# Shaping a Minibinder for a Bdellovibrio Transpeptidase Family Protein

A tryptophan in a loop offers its broad indole ring at one side of this binding site, which also holds tyrosines, a phenylalanine and several basic residues. The target is a murein L,D-transpeptidase catalytic domain family protein from Bdellovibrio, and its partner is a 63-residue minibinder. All structures and effects described here come from computational prediction of the interface, not from measurement.

Target sequence: MKPLYGLAALAFIAQPVYAGSSFYTRKSKGVLLYDLYRKAGVPTPALQRTFEFLDLNSEKEFKVRADERLVTKEITNKNYAVIIDFTKPSSSRRLYLLNLNTGAVEKFYVAHGVNTGDDDAEKFSNIPDSRKSSLGLYLTGGSYVGKHGESLYLYGLEKSNDRAFERAIVMHGATYVSMDFLDKYGRMGRSWGCPAVSQQIIKKLIPLLKDGAVVYAYHKDLMPVAVTSPTVQNVGNNKGSTTDNSNNVMPEEIEP

Starting binder sequence: GITKEELEDKLRKVIREAFDAGASVKETFNIAENFANKYADYFDEEEFENILMSVFEEVEKEY

Structure prediction before any mutation:
Amino acid sequence: MKPLYGLAALAFIAQPVYAGSSFYTRKSKGVLLYDLYRKAGVPTPALQRTFEFLDLNSEKEFKVRADERLVTKEITNKNYAVIIDFTKPSSSRRLYLLNLNTGAVEKFYVAHGVNTGDDDAEKFSNIPDSRKSSLGLYLTGGSYVGKHGESLYLYGLEKSNDRAFERAIVMHGATYVSMDFLDKYGRMGRSWGCPAVSQQIIKKLIPLLKDGAVVYAYHKDLMPVAVTSPTVQNVGNNKGSTTDNSNNVMPEEIEP
Amino acid sequence: GITKEELEDKLRKVIREAFDAGASVKETFNIAENFANKYADYFDEEEFENILMSVFEEVEKEY
């Protein structure tokens, strides 16, 4: 068997090896979390990818790229997840904070890279110095204080974003993500590839998301070919990673 | 390379020309940002953001 990840990593449907503890079956007050998130506007394909990854990988360790090294990580924070819907413009609240216990959803603004687009996010890249955002699954790390203030490490889990740590792509606060900026300029400001939120919101997000939470950067028309079925093992193996990756070739840049 | 002061002077000129030509605040900001991006490699990201934002706000007050 190839790695359950993959590669191989992710099944697209409920796995019978889960003892009925799938995220698809979680409820709050008699309602499926899945249905609550969809009602709140979370894109169905992004939600399915996020749940499938959580279902397949919540009980295992896997390797993630940190610069030129692979480090062992696991999903240690199953209380929250984030979906960023880059289909929407920066002038929309397109970052969804999902409470995985209650089904609550909060929506926030998030910037994209300067070379990703103006208000609309149109171009993505894993290439260092591209100043573009990347698409795909991330795992959060710890927090630190850097030039952007308190910031949250991100590890890219797909060929489309697996250089995120090398590129210093982190979730951080920015003064150019604010209602004042939006009112004046008609969009949020732009980073050099980081998912930047407001100075107030980063202080909220870090304690909720630090240390092993899932973040998914999604675009309905531009998703990398991240296969979640048996063919995933053909995609995720190029990097020599055995986490849940495949070896297939995937372009490092994604454009319309 | 270019110094901070040299970029600031170039930005002031670009921003003033756009406002004088009747560009909106939004249009002028996009013009200024795209212009400044040609020099981004000479600065770190935080310094670059500060230069762009402070110069834009400075010149905008003239209008």

The binder meets the target with helices 2 and 3. In the starting model, helix 2 runs from the target's Tyr185 past Arg187 and Arg190 to the tryptophan, Trp192. Helix 3 returns by way of the target's Tyr176 and Phe181 to Lys184. Each trial applies its swaps to the best design so far, called the current lead.

## Trial 1: E49F

The swap E49F outperforms the starting design in silico by a wide margin and is carried forward. On binder helix 3, Glu49 rests against the target's Tyr176, and Phe49 keeps that partner. A phenyl ring probably suits this aromatic surface better, since it can be buried without the cost of stripping water from a charge.

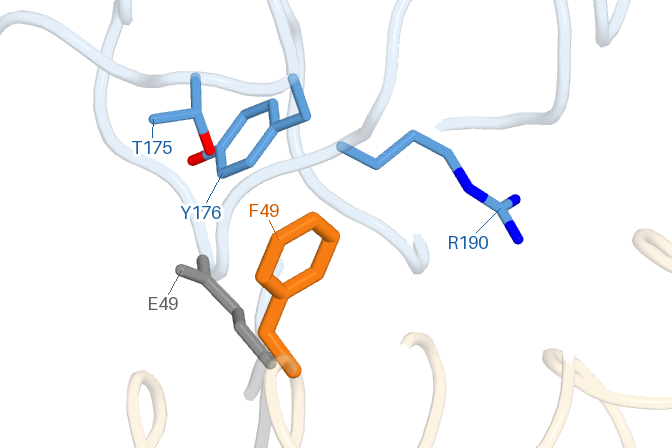
E49F beside target Thr175, Tyr176 and Arg190, with the old side chain in gray, the new one in orange and target residues in blue. In every panel, a dashed line is a polar contact in that particular model; the text goes by what most predictions agree on, which may be fewer bonds.

## Trial 2: N37E and A40Q

Together, N37E and A40Q underperform the current lead in silico, and neither is kept. On helix 2, Asn37 hydrogen-bonds to the target's Asn115 and Arg131, whereas Glu37 forms a salt bridge with Arg190. Gln40 retains alanine's contact with target Trp192 and also reaches Arg131. The cost could lie in the lost hydrogen bonds or in the added bulk.

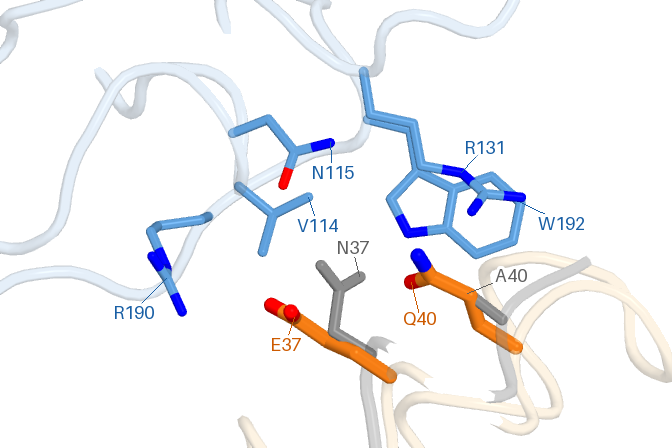
N37E and A40Q with target Val114, Asn115, Arg131, Arg190 and Trp192.

## Trial 3: K26E and F29K

With K26E and F29K, the binder underperforms badly in silico, so the current lead stands. Lys26 on helix 2 lies against the target's Tyr185 and Gly186, and Phe29 against Phe181 and Tyr185. The variant cannot be placed reliably. Putting a charge where a ring meets other rings is a plausible cause, although K26E may contribute.

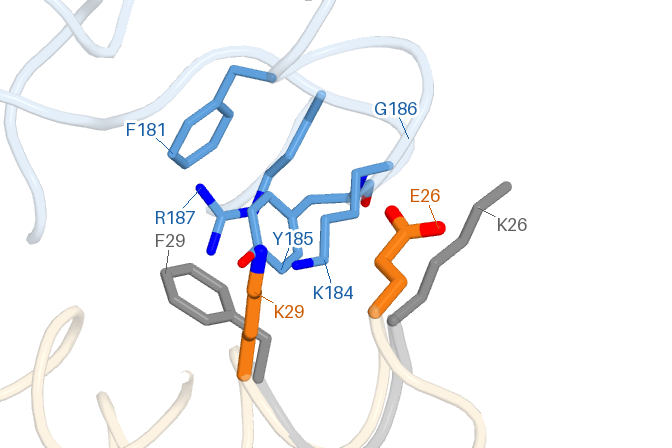
K26E and F29K, laid onto the earlier design's pose, near target Phe181, Tyr185 and Gly186.

## Trial 4: E33R and E46N

The pair E33R and E46N greatly underperforms in silico and is dropped. Binder Glu33, on helix 2, forms salt bridges with the target's Arg187 and Arg190, while Glu46 on helix 3 only grazes Lys147. No dependable arrangement emerges for the variant. Repulsion between Arg33 and the target arginines seems likely, but the paired swaps leave that unproven.

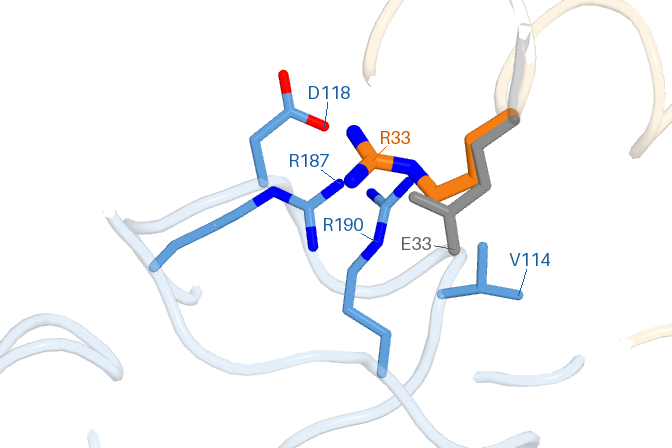
E33R, laid onto the earlier design's pose, with target Val114, Asp118, Arg187 and Arg190.

## Trial 5: E33Q

On its own, E33Q underperforms sharply in silico, and the current lead keeps its glutamate. Gln33 still reaches the target's Arg187 and Arg190, but through hydrogen bonds in place of salt bridges. Binder Lys26 gains contact with target Lys184 without making up the loss. Because glutamine is nearly the size of glutamate, the comparison points to negative charge as the feature that matters.

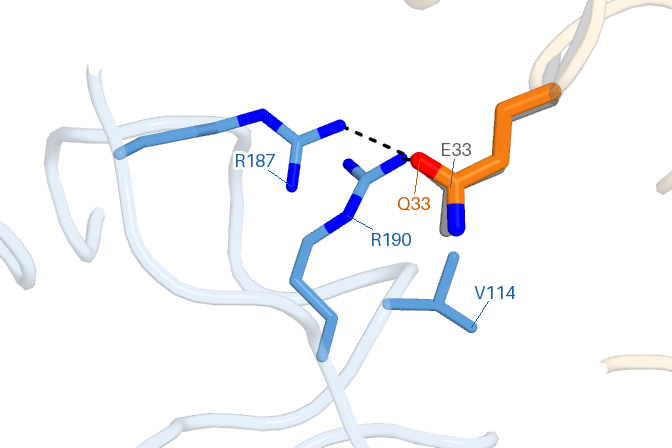
E33Q facing target Val114, Arg187 and Arg190.

## Trial 6: F43D

F43D performs about level with the current lead in silico and is not adopted. Either side chain in this binder loop merely brushes the target's Trp192. Elsewhere, binder Glu45 gains contacts with target Tyr176 and Ser191, as does Lys26 with Lys184, while binder Ala40 and Asp41 lose their hold on Trp192 and Arg131, respectively. These shifts may cancel, or may simply matter little.

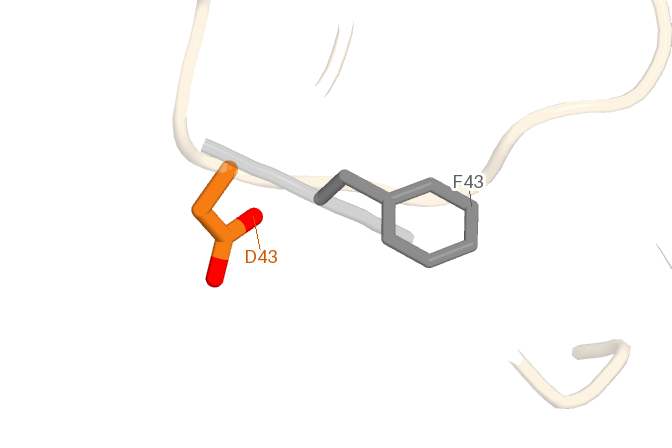
F43D, with the old binder laid onto the new pose and no target residue close enough to draw.

## Trial 7: N34H and A40W

Combining N34H with A40W gives a variant that underperforms in silico and is set aside. At binder position 34, histidine skims the target's Asp118 and Arg190 just as asparagine does. Trp40 presses against target Arg131 as well as Trp192, and binder Asn37 loses its hydrogen bond to Asn115. The large indole may nudge helix 2, though neither swap is tested alone.

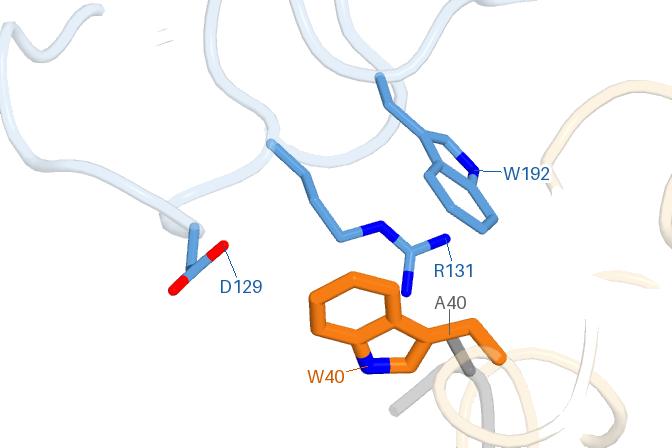
A40W among target Asp129, Arg131 and Trp192.

## Trial 8: E33D

E33D outperforms the current lead in silico and joins Phe49 in the design. Asp33 preserves the salt bridges to the target's Arg187 and Arg190 with a side chain one methylene shorter. Binder Asn30 and Asn34 now hydrogen-bond to target Asp118, and Lys26 meets target Lys184. The shorter acid plausibly lets helix 2 settle closer while retaining its charge.

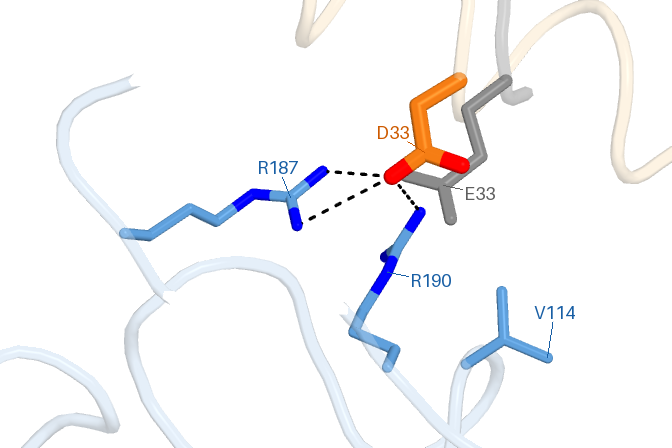
E33D alongside target Val114, Arg187 and Arg190.

## Trial 9: N37Y

The N37Y variant underperforms in silico, so asparagine stays. In the current lead, Asn37 sits against the target's Val114 and hydrogen-bonds to Asn115. Tyr37 keeps the packing but loses the bond, which suggests that a compact amide fits this polar spot better than a long aromatic side chain.

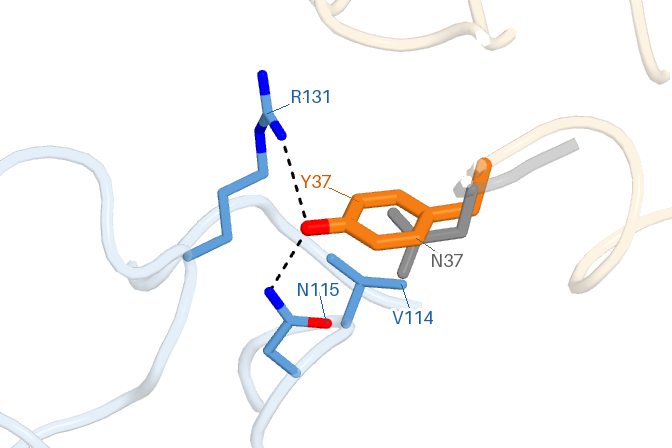
N37Y near target Val114, Asn115 and Arg131.

## Trial 10: D41S

D41S leaves performance essentially unchanged in silico, and the current lead remains. Asp41, at the end of binder helix 2, forms a salt bridge with the target's Arg131, which Ser41 scarcely reaches. An ion pair at the rim may contribute little because water competes for both charges.

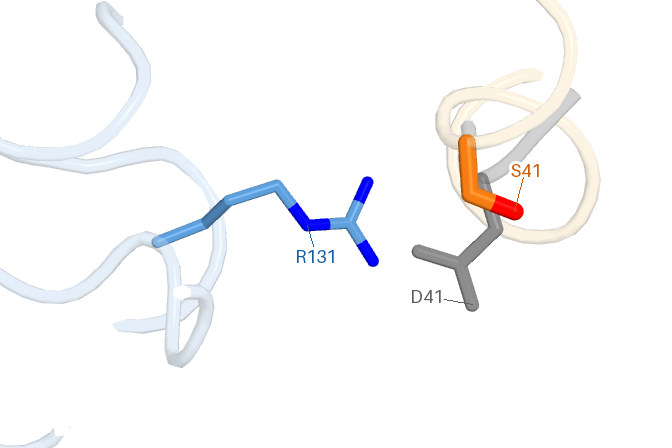
D41S next to target Arg131.

## Trial 11: E60M

Carrying E60M, the binder underperforms in silico, and the swap is discarded. Glu60 on helix 3 pairs with the charge of the target's Lys184. Met60 can only lean against that lysine, and binder Val25 loses its own contact with it. This salt bridge appears useful, perhaps because it holds the lysine where Val25 can meet it.

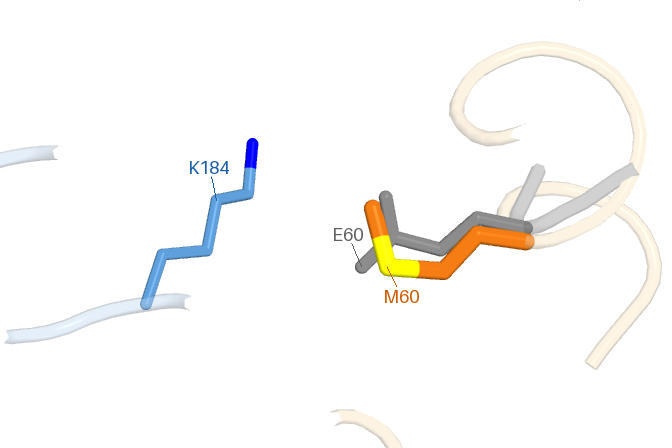
E60M opposite target Lys184.

## Trial 12: D44R

In silico, D44R roughly matches the current lead and is not retained. Both Asp44 and Arg44, in the loop before binder helix 3, make only glancing contact with the target's Trp192. Tolerance of a full charge reversal suggests that this side chain lies largely outside the interface.

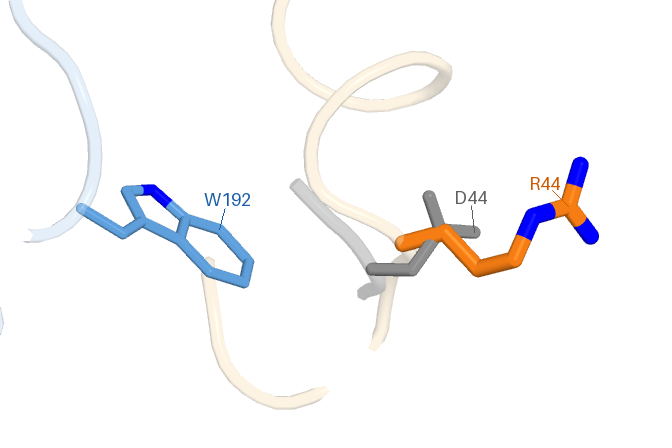
D44R with target Trp192.

## Trial 13: E46N and F48H

The swaps E46N and F48H together outperform the current lead in silico, and both are carried forward. On helix 3, Asn46 hydrogen-bonds to the backbone of the target's Lys147, a residue Glu46 hardly touches. His48 rests on target Trp192 as Phe48 does. Binder Glu45 also gains a salt bridge to Lys147 and contact with target His148. Removing a neighboring acid may free Glu45 to engage, but the credit belongs to the pair.

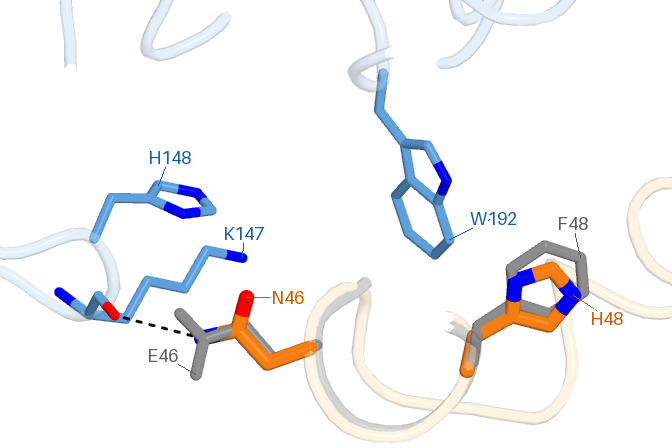
E46N and F48H beside target Lys147, His148 and Trp192.

## Trial 14: V25W and D33Q

A design bearing V25W and D33Q underperforms severely in silico, leaving the current lead in place. Binder Val25 nestles against the target's Lys184 and Tyr185, and Asp33 pairs with Arg187 and Arg190. The variant's placement is too uncertain to assign new contacts. Trial 5 suggests that neutralizing position 33 could suffice, so the effect of Trp25 remains unknown.

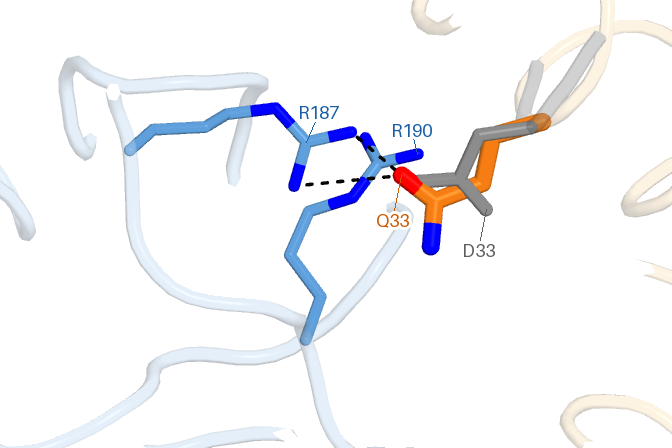
D33Q facing target Arg187 and Arg190.

## Trial 15: N30R

N30R underperforms the current lead by a large margin in silico and is rejected. Asn30 on helix 2 hydrogen-bonds to the target's Asp118 and Arg187, whereas Arg30 simply lies against Asp118. Binder Asn34 also loses its bond to Asp118, and Glu45 parts from target Lys147 and His148. Despite the nearby acid, a long cation probably fits poorly in a network that includes Arg187.

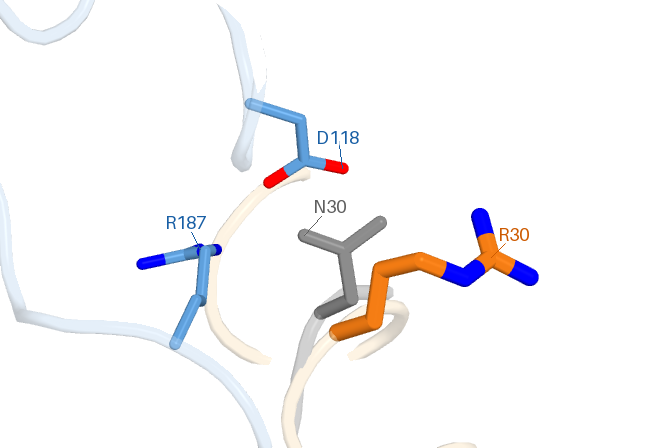
N30R with target Asp118 and Arg187.

## Trial 16: M53L

With M53L, the design heavily underperforms in silico, so methionine is retained. Met53 on helix 3 fits against the target's Phe181 and Tyr185, but Leu53 hardly reaches them. Binder Val25, Ala40 and Glu45 also lose packing against target Lys184, Trp192 and His148, respectively. Both side chains are hydrophobic, so methionine's longer, unbranched shape is the likely difference.

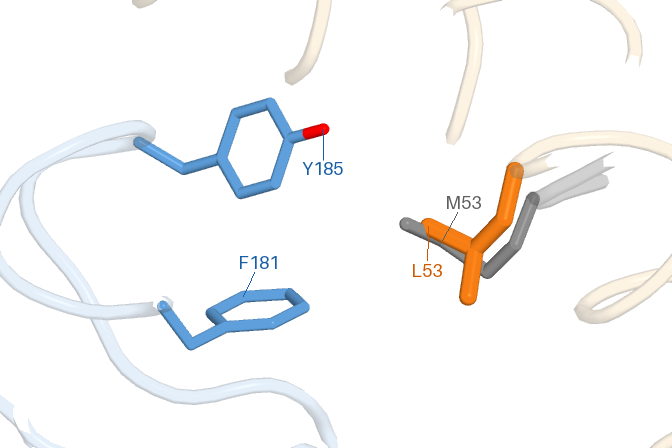
M53L beside target Phe181 and Tyr185.

## Trial 17: F29Y

F29Y comes out on a par with the current lead in silico, and phenylalanine stays. Tyr29 keeps the ring's contacts with the target's Phe181 and Tyr185 and also meets Arg187. The shared aromatic ring seems to do the work, with the hydroxyl tolerated but adding little.

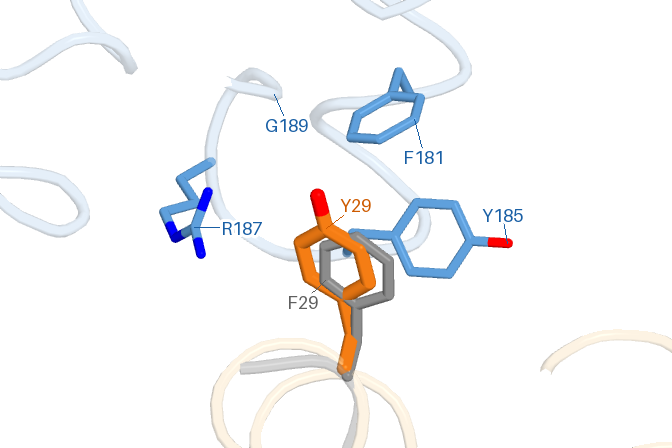
F29Y among target Phe181, Tyr185, Arg187 and Gly189.

## Trial 18: D33Q and N34M

Made together, D33Q and N34M underperform drastically in silico and are not kept. In the current lead, Asp33 forms salt bridges with the target's Arg187 and Arg190, and Asn34 hydrogen-bonds to Asp118 and Arg190. The prediction yields no trustworthy pose for the variant. Losing the acid is again a likely cause, which obscures any separate cost of Met34.

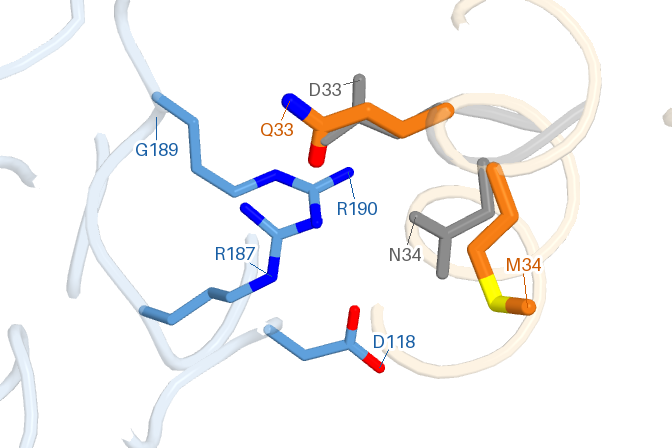
D33Q and N34M, laid onto the earlier design's pose, near target Asp118, Arg187 and Arg190.

## What this target wants from a binder

The best design overall carries E33D, E46N, F48H and E49F. It far outperforms the start in silico, and its interface is predicted with confidence.

Final binder sequence: GITKEELEDKLRKVIREAFDAGASVKETFNIADNFANKYADYFDENEHFNILMSVFEEVEKEY

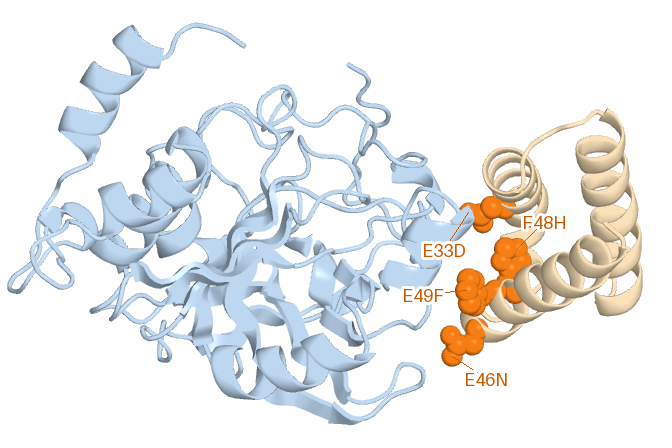
The final complex, with the target in pale blue, the binder in pale orange and side chains that differ from the start as orange spheres.

The predictions favor an acid at binder position 33, preferably aspartate, facing the target's Arg187 and Arg190. Around it they favor compact hydrogen-bonding side chains, with Asn30 reaching target Asp118 and Arg187, and Asn37 reaching Asn115. Binder Asn34 joins this network, although its contribution is never isolated.

Against the target's Tyr176, Phe181 and Tyr185, the models prefer well-fitted hydrophobic groups on the binder: Phe49, Met53 and either phenylalanine or tyrosine at 29. Binder Glu60 is favored opposite target Lys184, and Asn46 with His48 is favored as a pair near target Lys147 and Trp192. Binder positions 41, 43 and 44 tolerate the swaps tried.

For predicted binding, the changes to avoid are loss of the negative charge at 33, arginine at 30, leucine at 53 and a return to glutamate at 49. Tyrosine at 37 and methionine at 60 carry smaller penalties. Bulk at 40 and a charge at 29 also look unfavorable, though that evidence comes only from paired swaps.